Designing a helical minibinder against a Fonsecaea EthD protein

An arginine stands at one edge of this site, offering a positive charge at the end of a long, flexible side chain. It belongs to an EthD domain-containing protein from Fonsecaea, and beside it lies a stretch of strands and helices rich in hydrophobic residues. The binder is a 71-residue miniprotein that meets this surface with two helices. Nothing here is measured: the structures are predictions, and the effect of each swap is inferred from how a model rates the interface.

Target sequence: MAQQHAVKLILFFKRKPGISPVEFEDYYEKNHVPLIEQLFPSCIQRYTRNYIQQESAIEGRAGGSDEAFSDVMTEVWFETEADFADFQHRLADPAIQGPLFADEANFIDRSTIKFYVVREKSSQYKG

Starting binder: GELEELEEAEAAFEDVHAELFRLIWELEKAGDERAERLAKRLRPVEDAVFEIIFDLFVMAYYVRKREEEAQ

Modelled complex:
């Protein structure tokens, strides 16, 4: 049913100051996602973006100016430890890192990026 | 121990990164030529600090994995 993976990363980050949530999602999907596919053509098993709807954030005050702690939660799965090691190796390559970091600066407040390795557990329910 | 030291180092570099990002953003917002030139000089430093943060994160990952496998 669910595919097996050796490593899963999750990332949280906020949009760059001065852009809207709509501009953030548009840029991420149309520019950054294709770049990630180009830069990491074989090591990523699955790649998802979960855009946080600000009006649904319980942490905010009613009618308040509070920002959610993140604009997105991004998930990256790696089928094997070797695939995760390849991802790390490519990140250390200036030919990969340079374009990647430059593009992050176009739409991400990079000071807000948090990343975690997680152990994903799932339950199966009838569909 | 080794894991706590790596996590403390990561946190320290995250603080440095946040200050660099804020400074660069303020310089770019200022809109004058001198501020822009300084911002351009600081961007490679910000990139290097972010790279260090990720390297520390990966090191901590392998330390935790090694400890879990020893149990």

At the start, the binder's first helix lies along the target's Pro17, Arg110, Ser111 and Lys114. Its second helix runs from the target's Arg110, across Phe101 and Phe115, to Glu81. Each variant makes a few swaps in the running best and is compared with it. Swaps are always in the binder, and they carry forward only when the variant ranks better.

Variant 1. E14N with Y62A ranks worse than the starting design. On the first helix, the binder's Glu14 forms a salt bridge with the target's Lys114, which neutral asparagine gives up. On the second, Tyr62 only grazes the target around Gln88, and alanine makes no lasting contact. The lost charge pair is a plausible cost, though either swap could contribute.

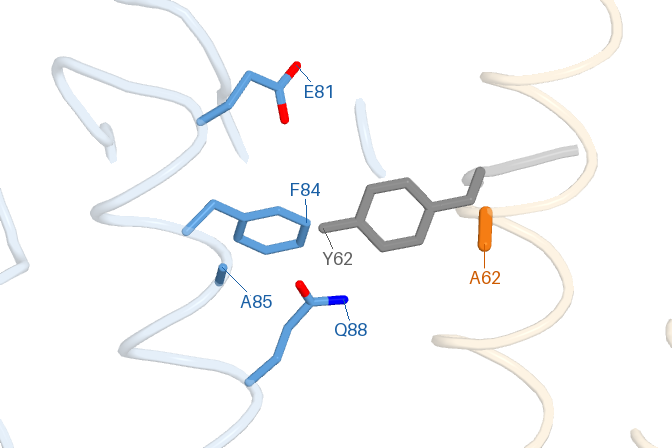
Y62A near the target's Glu81, Phe84, Ala85 and Gln88, with the old side chain in gray, the new one in orange and target residues in blue. Throughout, dashed lines are the polar contacts of just the one model drawn; a bond that most other predictions lack is treated as absent in the text.

Variant 2. F57E and Y61A are predicted to weaken binding sharply, and the model can no longer place the binder with confidence. The binder's Phe57 normally covers the target's strand residues Leu9, Phe115, Tyr116 and Val117, while Tyr61 rests against Phe84 and Val117 and hydrogen-bonds to Glu81. Putting a charge on that greasy surface while removing the neighbouring ring probably undoes this end of the interface.

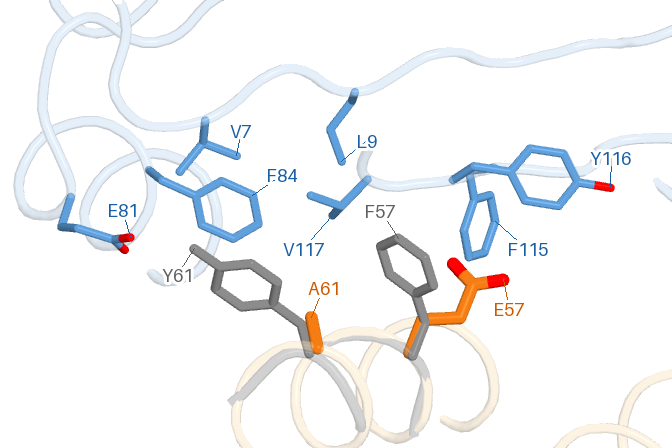
F57E and Y61A, overlaid on the earlier pose, with the target's Leu9, Glu81, Phe84, Phe115 and Val117.

Variant 3. With E14T, F54Y and F57L, the design is a far poorer predicted binder. It has no reliable pose, so only the old contacts offer clues. The binder's Phe54 sits among the target's Phe87, Leu91 and Phe115, where an added hydroxyl may find neither room nor a partner. Leucine also offers less surface at 57, and threonine cannot make the salt bridge to the target's Lys114.

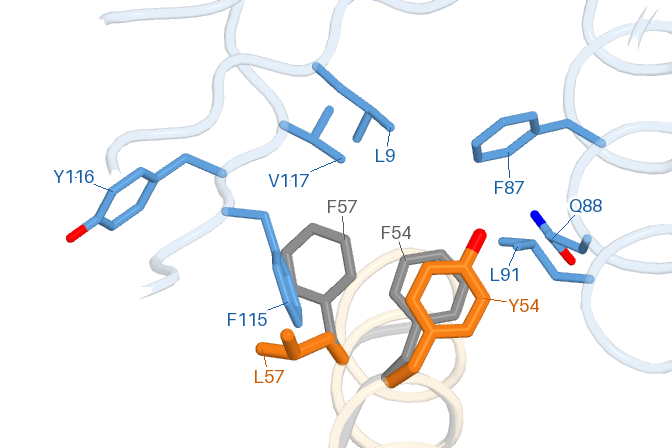
F54Y and F57L, overlaid on the earlier pose, with the target's Leu9, Phe87, Leu91, Phe115 and Val117.

Variant 4. Pairing F57L with K65P ranks much worse, and the binder's placement is uncertain. Leucine again replaces the broad ring over the target's strands. Proline removes the salt bridge from the binder's Lys65 to the target's Glu81, and it tends to disrupt helices because it has no backbone amide hydrogen to donate. Either could explain the drop.

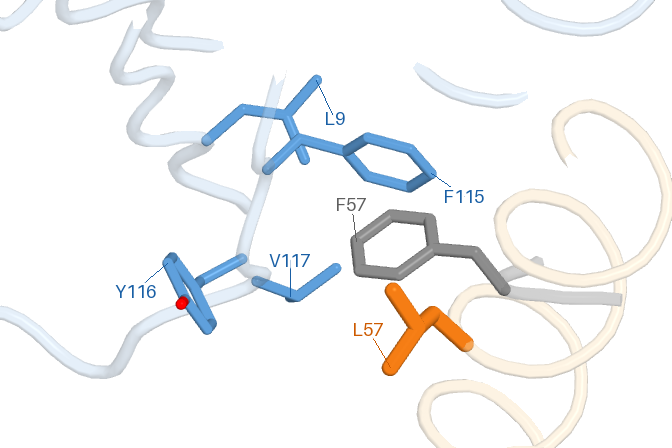
F57L beside the target's Leu9, Phe115, Tyr116 and Val117.

Variant 5. F54Y, Y61R and K65N make the modelled interaction far weaker, with no dependable docking. The binder's Tyr61 and Lys65 both engage the target's Glu81. Arginine could in principle pair with that acid, but it is probably a poor stand-in for a ring against the target's Phe84 and Val117. Asparagine drops the charge at 65, and the hydroxyl at 54 again faces hydrophobic neighbours.

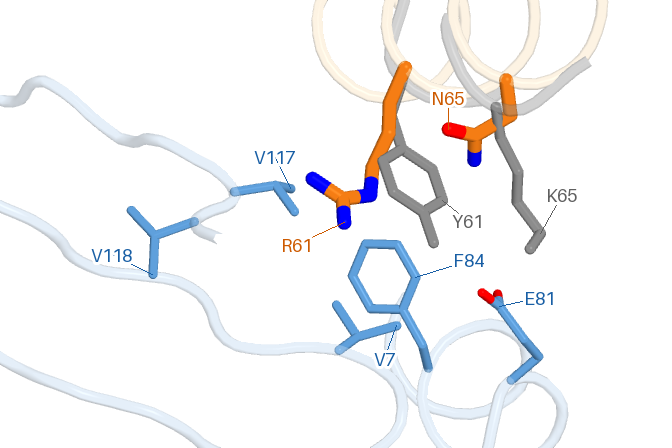
Y61R and K65N, overlaid on the earlier pose, with the target's Glu81, Phe84 and Val117.

Variant 6. W25K plus Y61I is predicted to impair binding severely, leaving the pose unresolved. The binder's Trp25 had leaned on the target's Pro17, a common pairing of rings. Isoleucine keeps position 61 hydrophobic but cannot hydrogen-bond to the target's Glu81. This hints that greasiness alone is not enough at 61, although the lysine may share the blame.

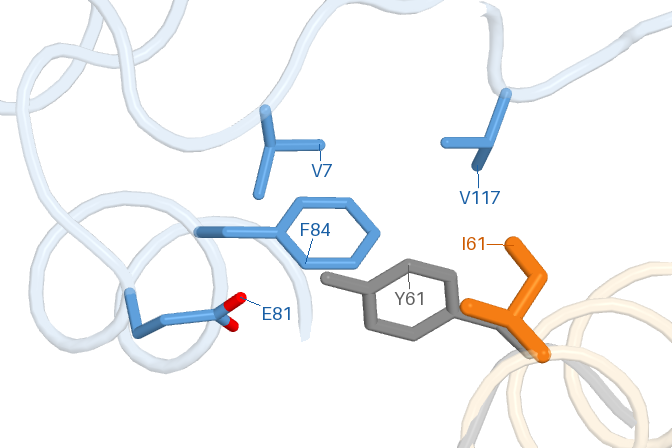
Y61I, overlaid on the earlier pose, with the target's Val7, Glu81, Phe84 and Val117.

Variant 7. E14V and E51D rank far worse, and the model settles on no clear arrangement. Valine cannot pair with the target's Lys114, while the binder's Glu51 had only brushed the target's Gln97 and Phe101. Variant 1 loses the same salt bridge at less cost, so the contacts do not explain a drop this large. Both new residues are poorer helix formers than glutamate, which may matter.

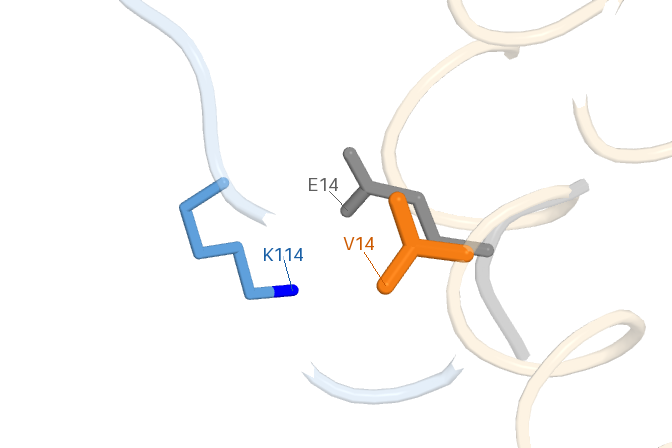
E14V, overlaid on the earlier pose, beside the target's Lys114.

Variant 8. Together, F21H, E46L and F50L give a much poorer predicted binder that cannot be docked convincingly. All three lie around the target's Arg110. The binder's Phe21 had touched the flanking Asp109 and Ser111, Glu46 had paired with the arginine, and Phe50 had nestled between it and the target's Phe101, Ile113 and Phe115. Losing both a countercharge and a ring probably leaves this region poorly matched.

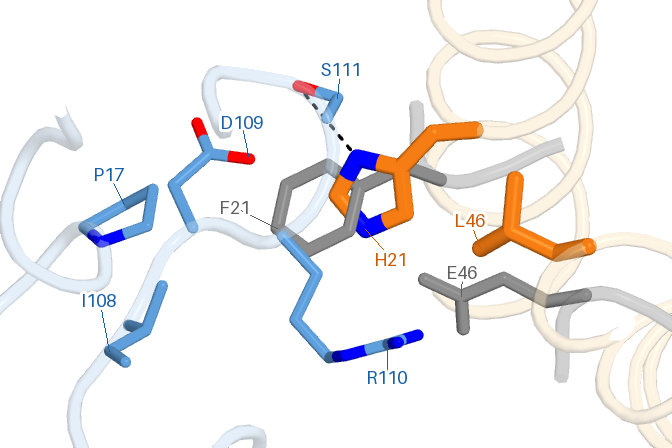
F21H and E46L near the target's Pro17, Asp109, Arg110 and Ser111.

Variant 9. I53L with F57T is predicted to weaken binding. The binder's Leu53 touches the target's Phe115 just as isoleucine did. Thr57 also reaches Phe115, but gives up Leu9, Tyr116 and Val117. The binder's Phe54 and Tyr62 pick up the target's Phe84, while Tyr61 loses both that contact and its hydrogen bond to Glu81. The ring at 57 seems to cover the strands and help position its neighbours.

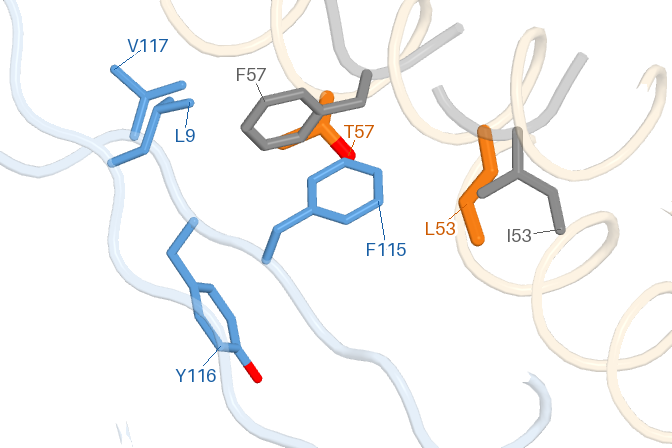
F57T and I53L with the target's Leu9, Phe115, Tyr116 and Val117.

Variant 10. Under E46M, D47Y and F54M, the modelled interaction gets much weaker and the pose becomes unreliable. The binder's Glu46 and Asp47 are the acids that pair with the target's Arg110, and neither replacement carries a charge. Methionine also trades the rigid ring at 54 for a flexible chain. The stranded arginine is a likely cause, though it is not tested alone.

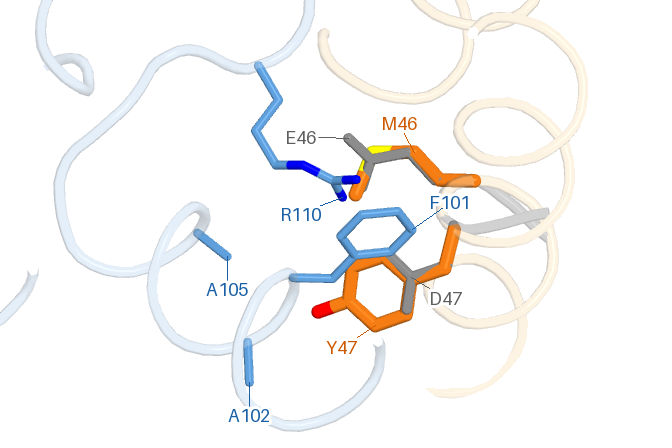
D47Y and E46M, overlaid on the earlier pose, with the target's Phe101, Ala105 and Arg110.

Variant 11. F50S and I53Y rank much worse, with no trustworthy placement. Serine is too small to fill the space the binder's Phe50 occupies among the target's Phe101, Arg110, Ile113 and Phe115. A tyrosine one turn along does not make up for it, and may crowd the target's Phe115. The starting design remains the running best.

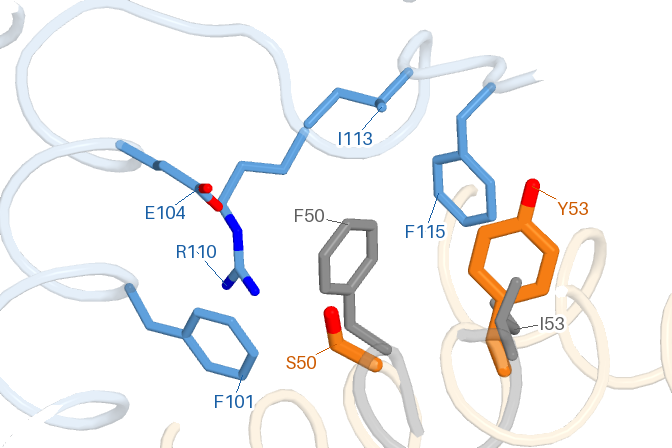
F50S and I53Y, overlaid on the earlier pose, with the target's Phe101, Arg110, Ile113 and Phe115.

Variant 12. E7Q, F50Y and M59E are predicted to improve binding, and the variant becomes the running best. The binder's Tyr50 keeps a ring against the target's Phe101, Arg110 and Ile113, loses Phe115, and adds a hydrogen bond to Glu104. The binder's Glu51 also settles against the target's Phe101. Positions 7 and 59 have no lasting target contact before or after. The hydroxyl is the most visible change, but indirect effects from the other swaps remain possible.

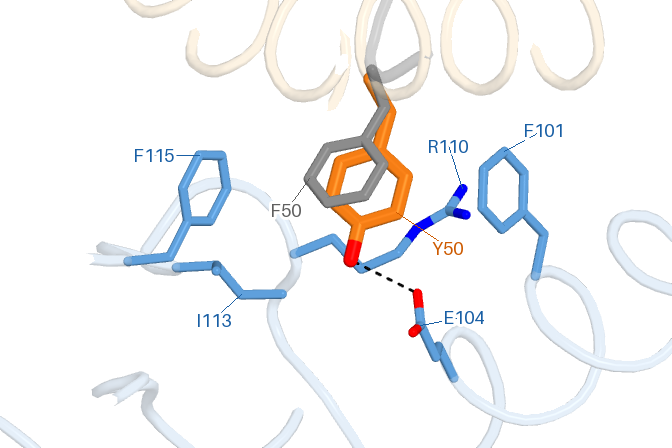
F50Y among the target's Phe101, Glu104, Arg110, Ile113 and Phe115.

Variant 13. Combining E46D, D47I and Y50F yields a far poorer predicted binder, whose position the model cannot pin down. Aspartate shortens the reach from 46 to the target's Arg110, isoleucine removes the charge at 47, and phenylalanine cannot hydrogen-bond to the target's Glu104. Since the starting design docks with Phe50, suspicion falls mainly on the changes to the acids.

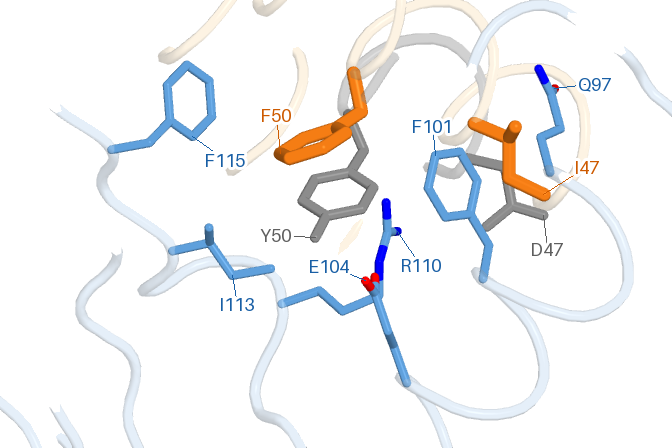
Y50F and D47I with the target's Gln97, Phe101, Glu104 and Arg110.

Variant 14. F21L, Y62Q and K65R rank worse. The binder's Leu21 retains the target's Ser111 but lets go of Pro17 and Asp109, the latter now touched by the binder's Trp25. In the running best, Tyr62 lies against the target's Gln88 and hydrogen-bonds to it, whereas glutamine hardly reaches it. Arg65 preserves the salt bridge to the target's Glu81, so the losses at 21 and 62 look the likelier causes.

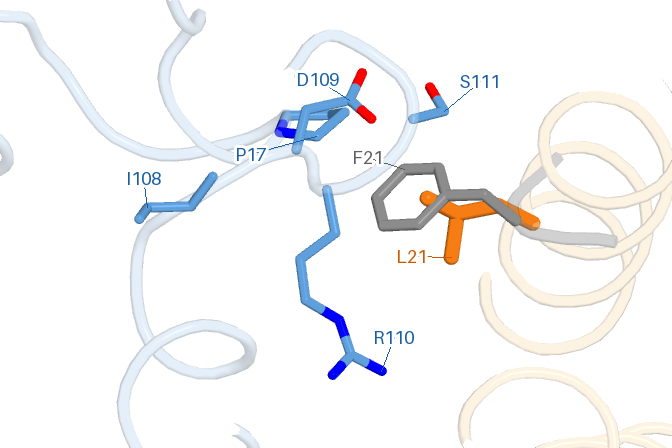
F21L near the target's Pro17, Asp109, Arg110 and Ser111.

Variant 15. W25L and Y62T are predicted to impair binding greatly. The binder's Leu25 still meets the target's Pro17, while Thr62 only skims Gln88 and lacks tyrosine's hydrogen bond. Threonine's branched side chain is also less suited to a helix. Position 62 is a reasonable suspect, but these modest contact changes do not account for the size of the fall.

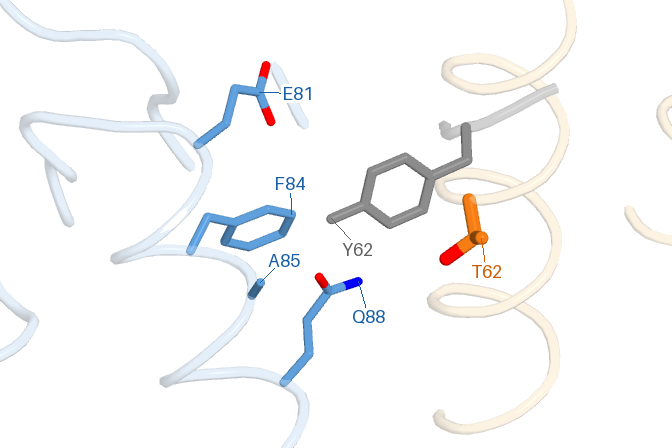
Y62T beside the target's Glu81, Phe84, Ala85 and Gln88.

Variant 16. W25M with Y50F leaves predicted binding about the same, so the running best stays. The binder's Met25 drifts from the target's Pro17, and Phe50 exchanges the target's Glu104 for Phe115. The binder's Phe21 gains the target's Arg110, while Glu51 and Tyr62 loosen against Phe101 and Gln88 respectively. Unless the swaps offset each other, neither Trp25 nor the hydroxyl at 50 is essential, which cautions against crediting that hydroxyl for variant 12.

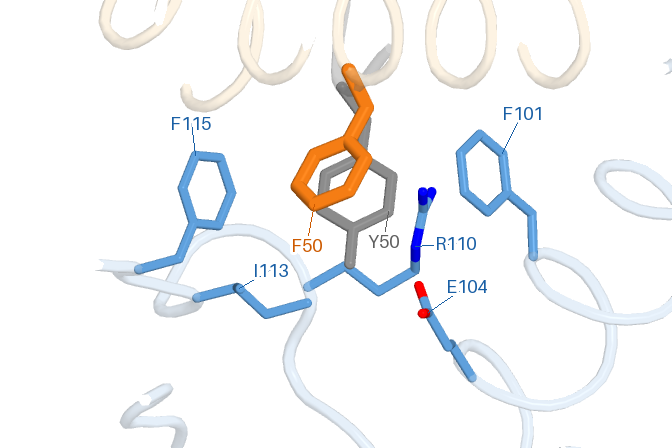
Y50F among the target's Phe101, Glu104, Arg110, Ile113 and Phe115.

Variant 17. With F21N and E51F, the modelled interaction gets stronger, and both swaps carry forward. The binder's Glu51 had hydrogen-bonded to the target's Gln97 and touched Phe101. Phenylalanine gives up the bond but spreads across the target's Leu91, Ala92, Gln97 and Phe101, a largely nonpolar patch. Asn21 keeps only the target's Ser111, and the binder's Tyr62 loses its hold on Gln88. The new ring is the likeliest source of the gain, since contacts elsewhere shrink.

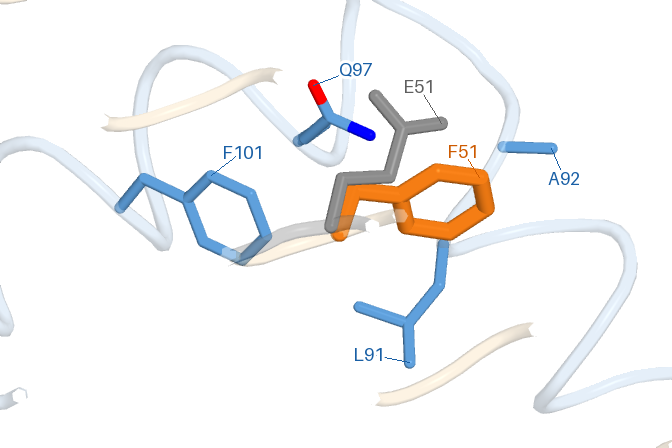
E51F against the target's Leu91, Ala92, Gln97 and Phe101.

Variant 18. N21Q and F51Y are predicted to strengthen binding, giving a new running best. One carbon longer than asparagine, the binder's Gln21 hydrogen-bonds to the target's Asp109, Ser111 and the backbone of Arg110. Tyr51 covers the same patch as phenylalanine. The binder's Trp25 gains the target's Asp109, and Tyr62 recovers its bond to Gln88. Glutamine's reach into this polar spot is an appealing explanation, though the swaps are not separated.

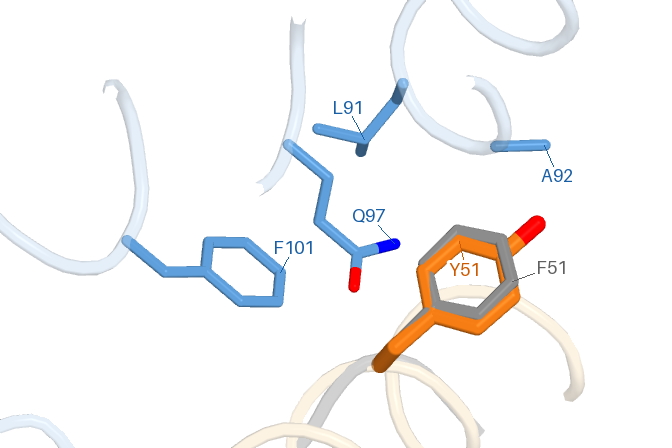
F51Y against the target's Leu91, Ala92, Gln97 and Phe101.

Variant 19. H17S, D47M and K65R rank far worse. The binder's His17 had rested against the target's Arg110 and Ser111, and serine falls short of them. Met47 still touches the target's Phe101 but cannot pair with Arg110. The binder's Gln21 draws closer to that arginine yet loses its bond to Ser111, and Tyr50 and Tyr62 slacken against the target's Glu104 and Gln88. Arg65 keeps its salt bridge, so the damage probably centres on the target's Arg110.

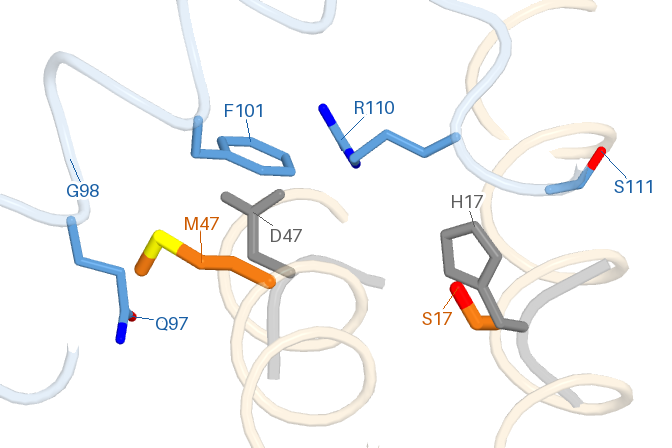
D47M and H17S with the target's Gln97, Phe101, Arg110 and Ser111.

The best design overall is variant 18, which ranks far better than the start and has a confidently predicted interface. Its net swaps are E7Q, F21Q, F50Y, E51Y and M59E.

Final binder: GELEELQEAEAAFEDVHAELQRLIWELEKAGDERAERLAKRLRPVEDAVYYIIFDLFVEAYYVRKREEEAQ

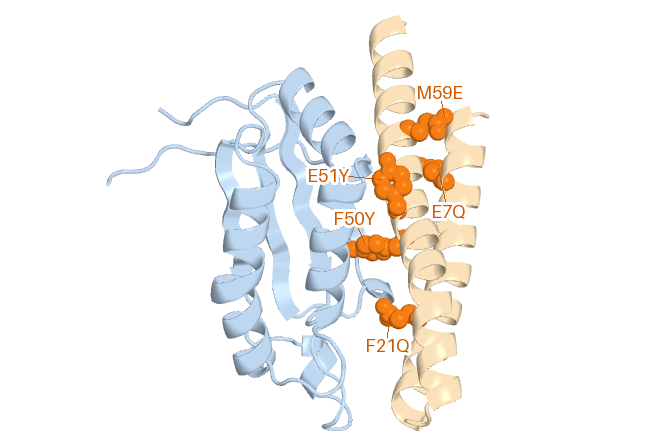
The final complex, with the target in pale blue, the binder in pale orange and the side chains that differ from the start as orange spheres.

What does this target want? Every variant combines swaps, so the lessons rest on patterns. The predictions favor a row of aromatic rings along the binder's second helix. That means tyrosine or phenylalanine at 50 and 51 around the target's Phe101, phenylalanine at 54 and 57 against its Phe115, and tyrosine at 61 to combine hydrophobic contact with a hydrogen bond to its Glu81. Tyrosine is also preferred at 62, although its contact with the target's Gln88 comes and goes.

Around those rings, the predictions favor matched charges and hydrogen bonds. The binder's Glu46 and Asp47 pair with the target's Arg110, with His17 alongside and Gln21 bonding to the arginine's backbone and neighbours. The binder's Glu14 meets the target's Lys114, and a positive side chain at 65 meets its Glu81. Position 25 appears more forgiving, and the binder's Arg43, a like charge close to the target's Arg110, is untested.

The changes to avoid, on these predictions, are stripping the acids from around that arginine, replacing the central rings with small, aliphatic or charged side chains, adding a hydroxyl at 54, and putting proline into the second helix.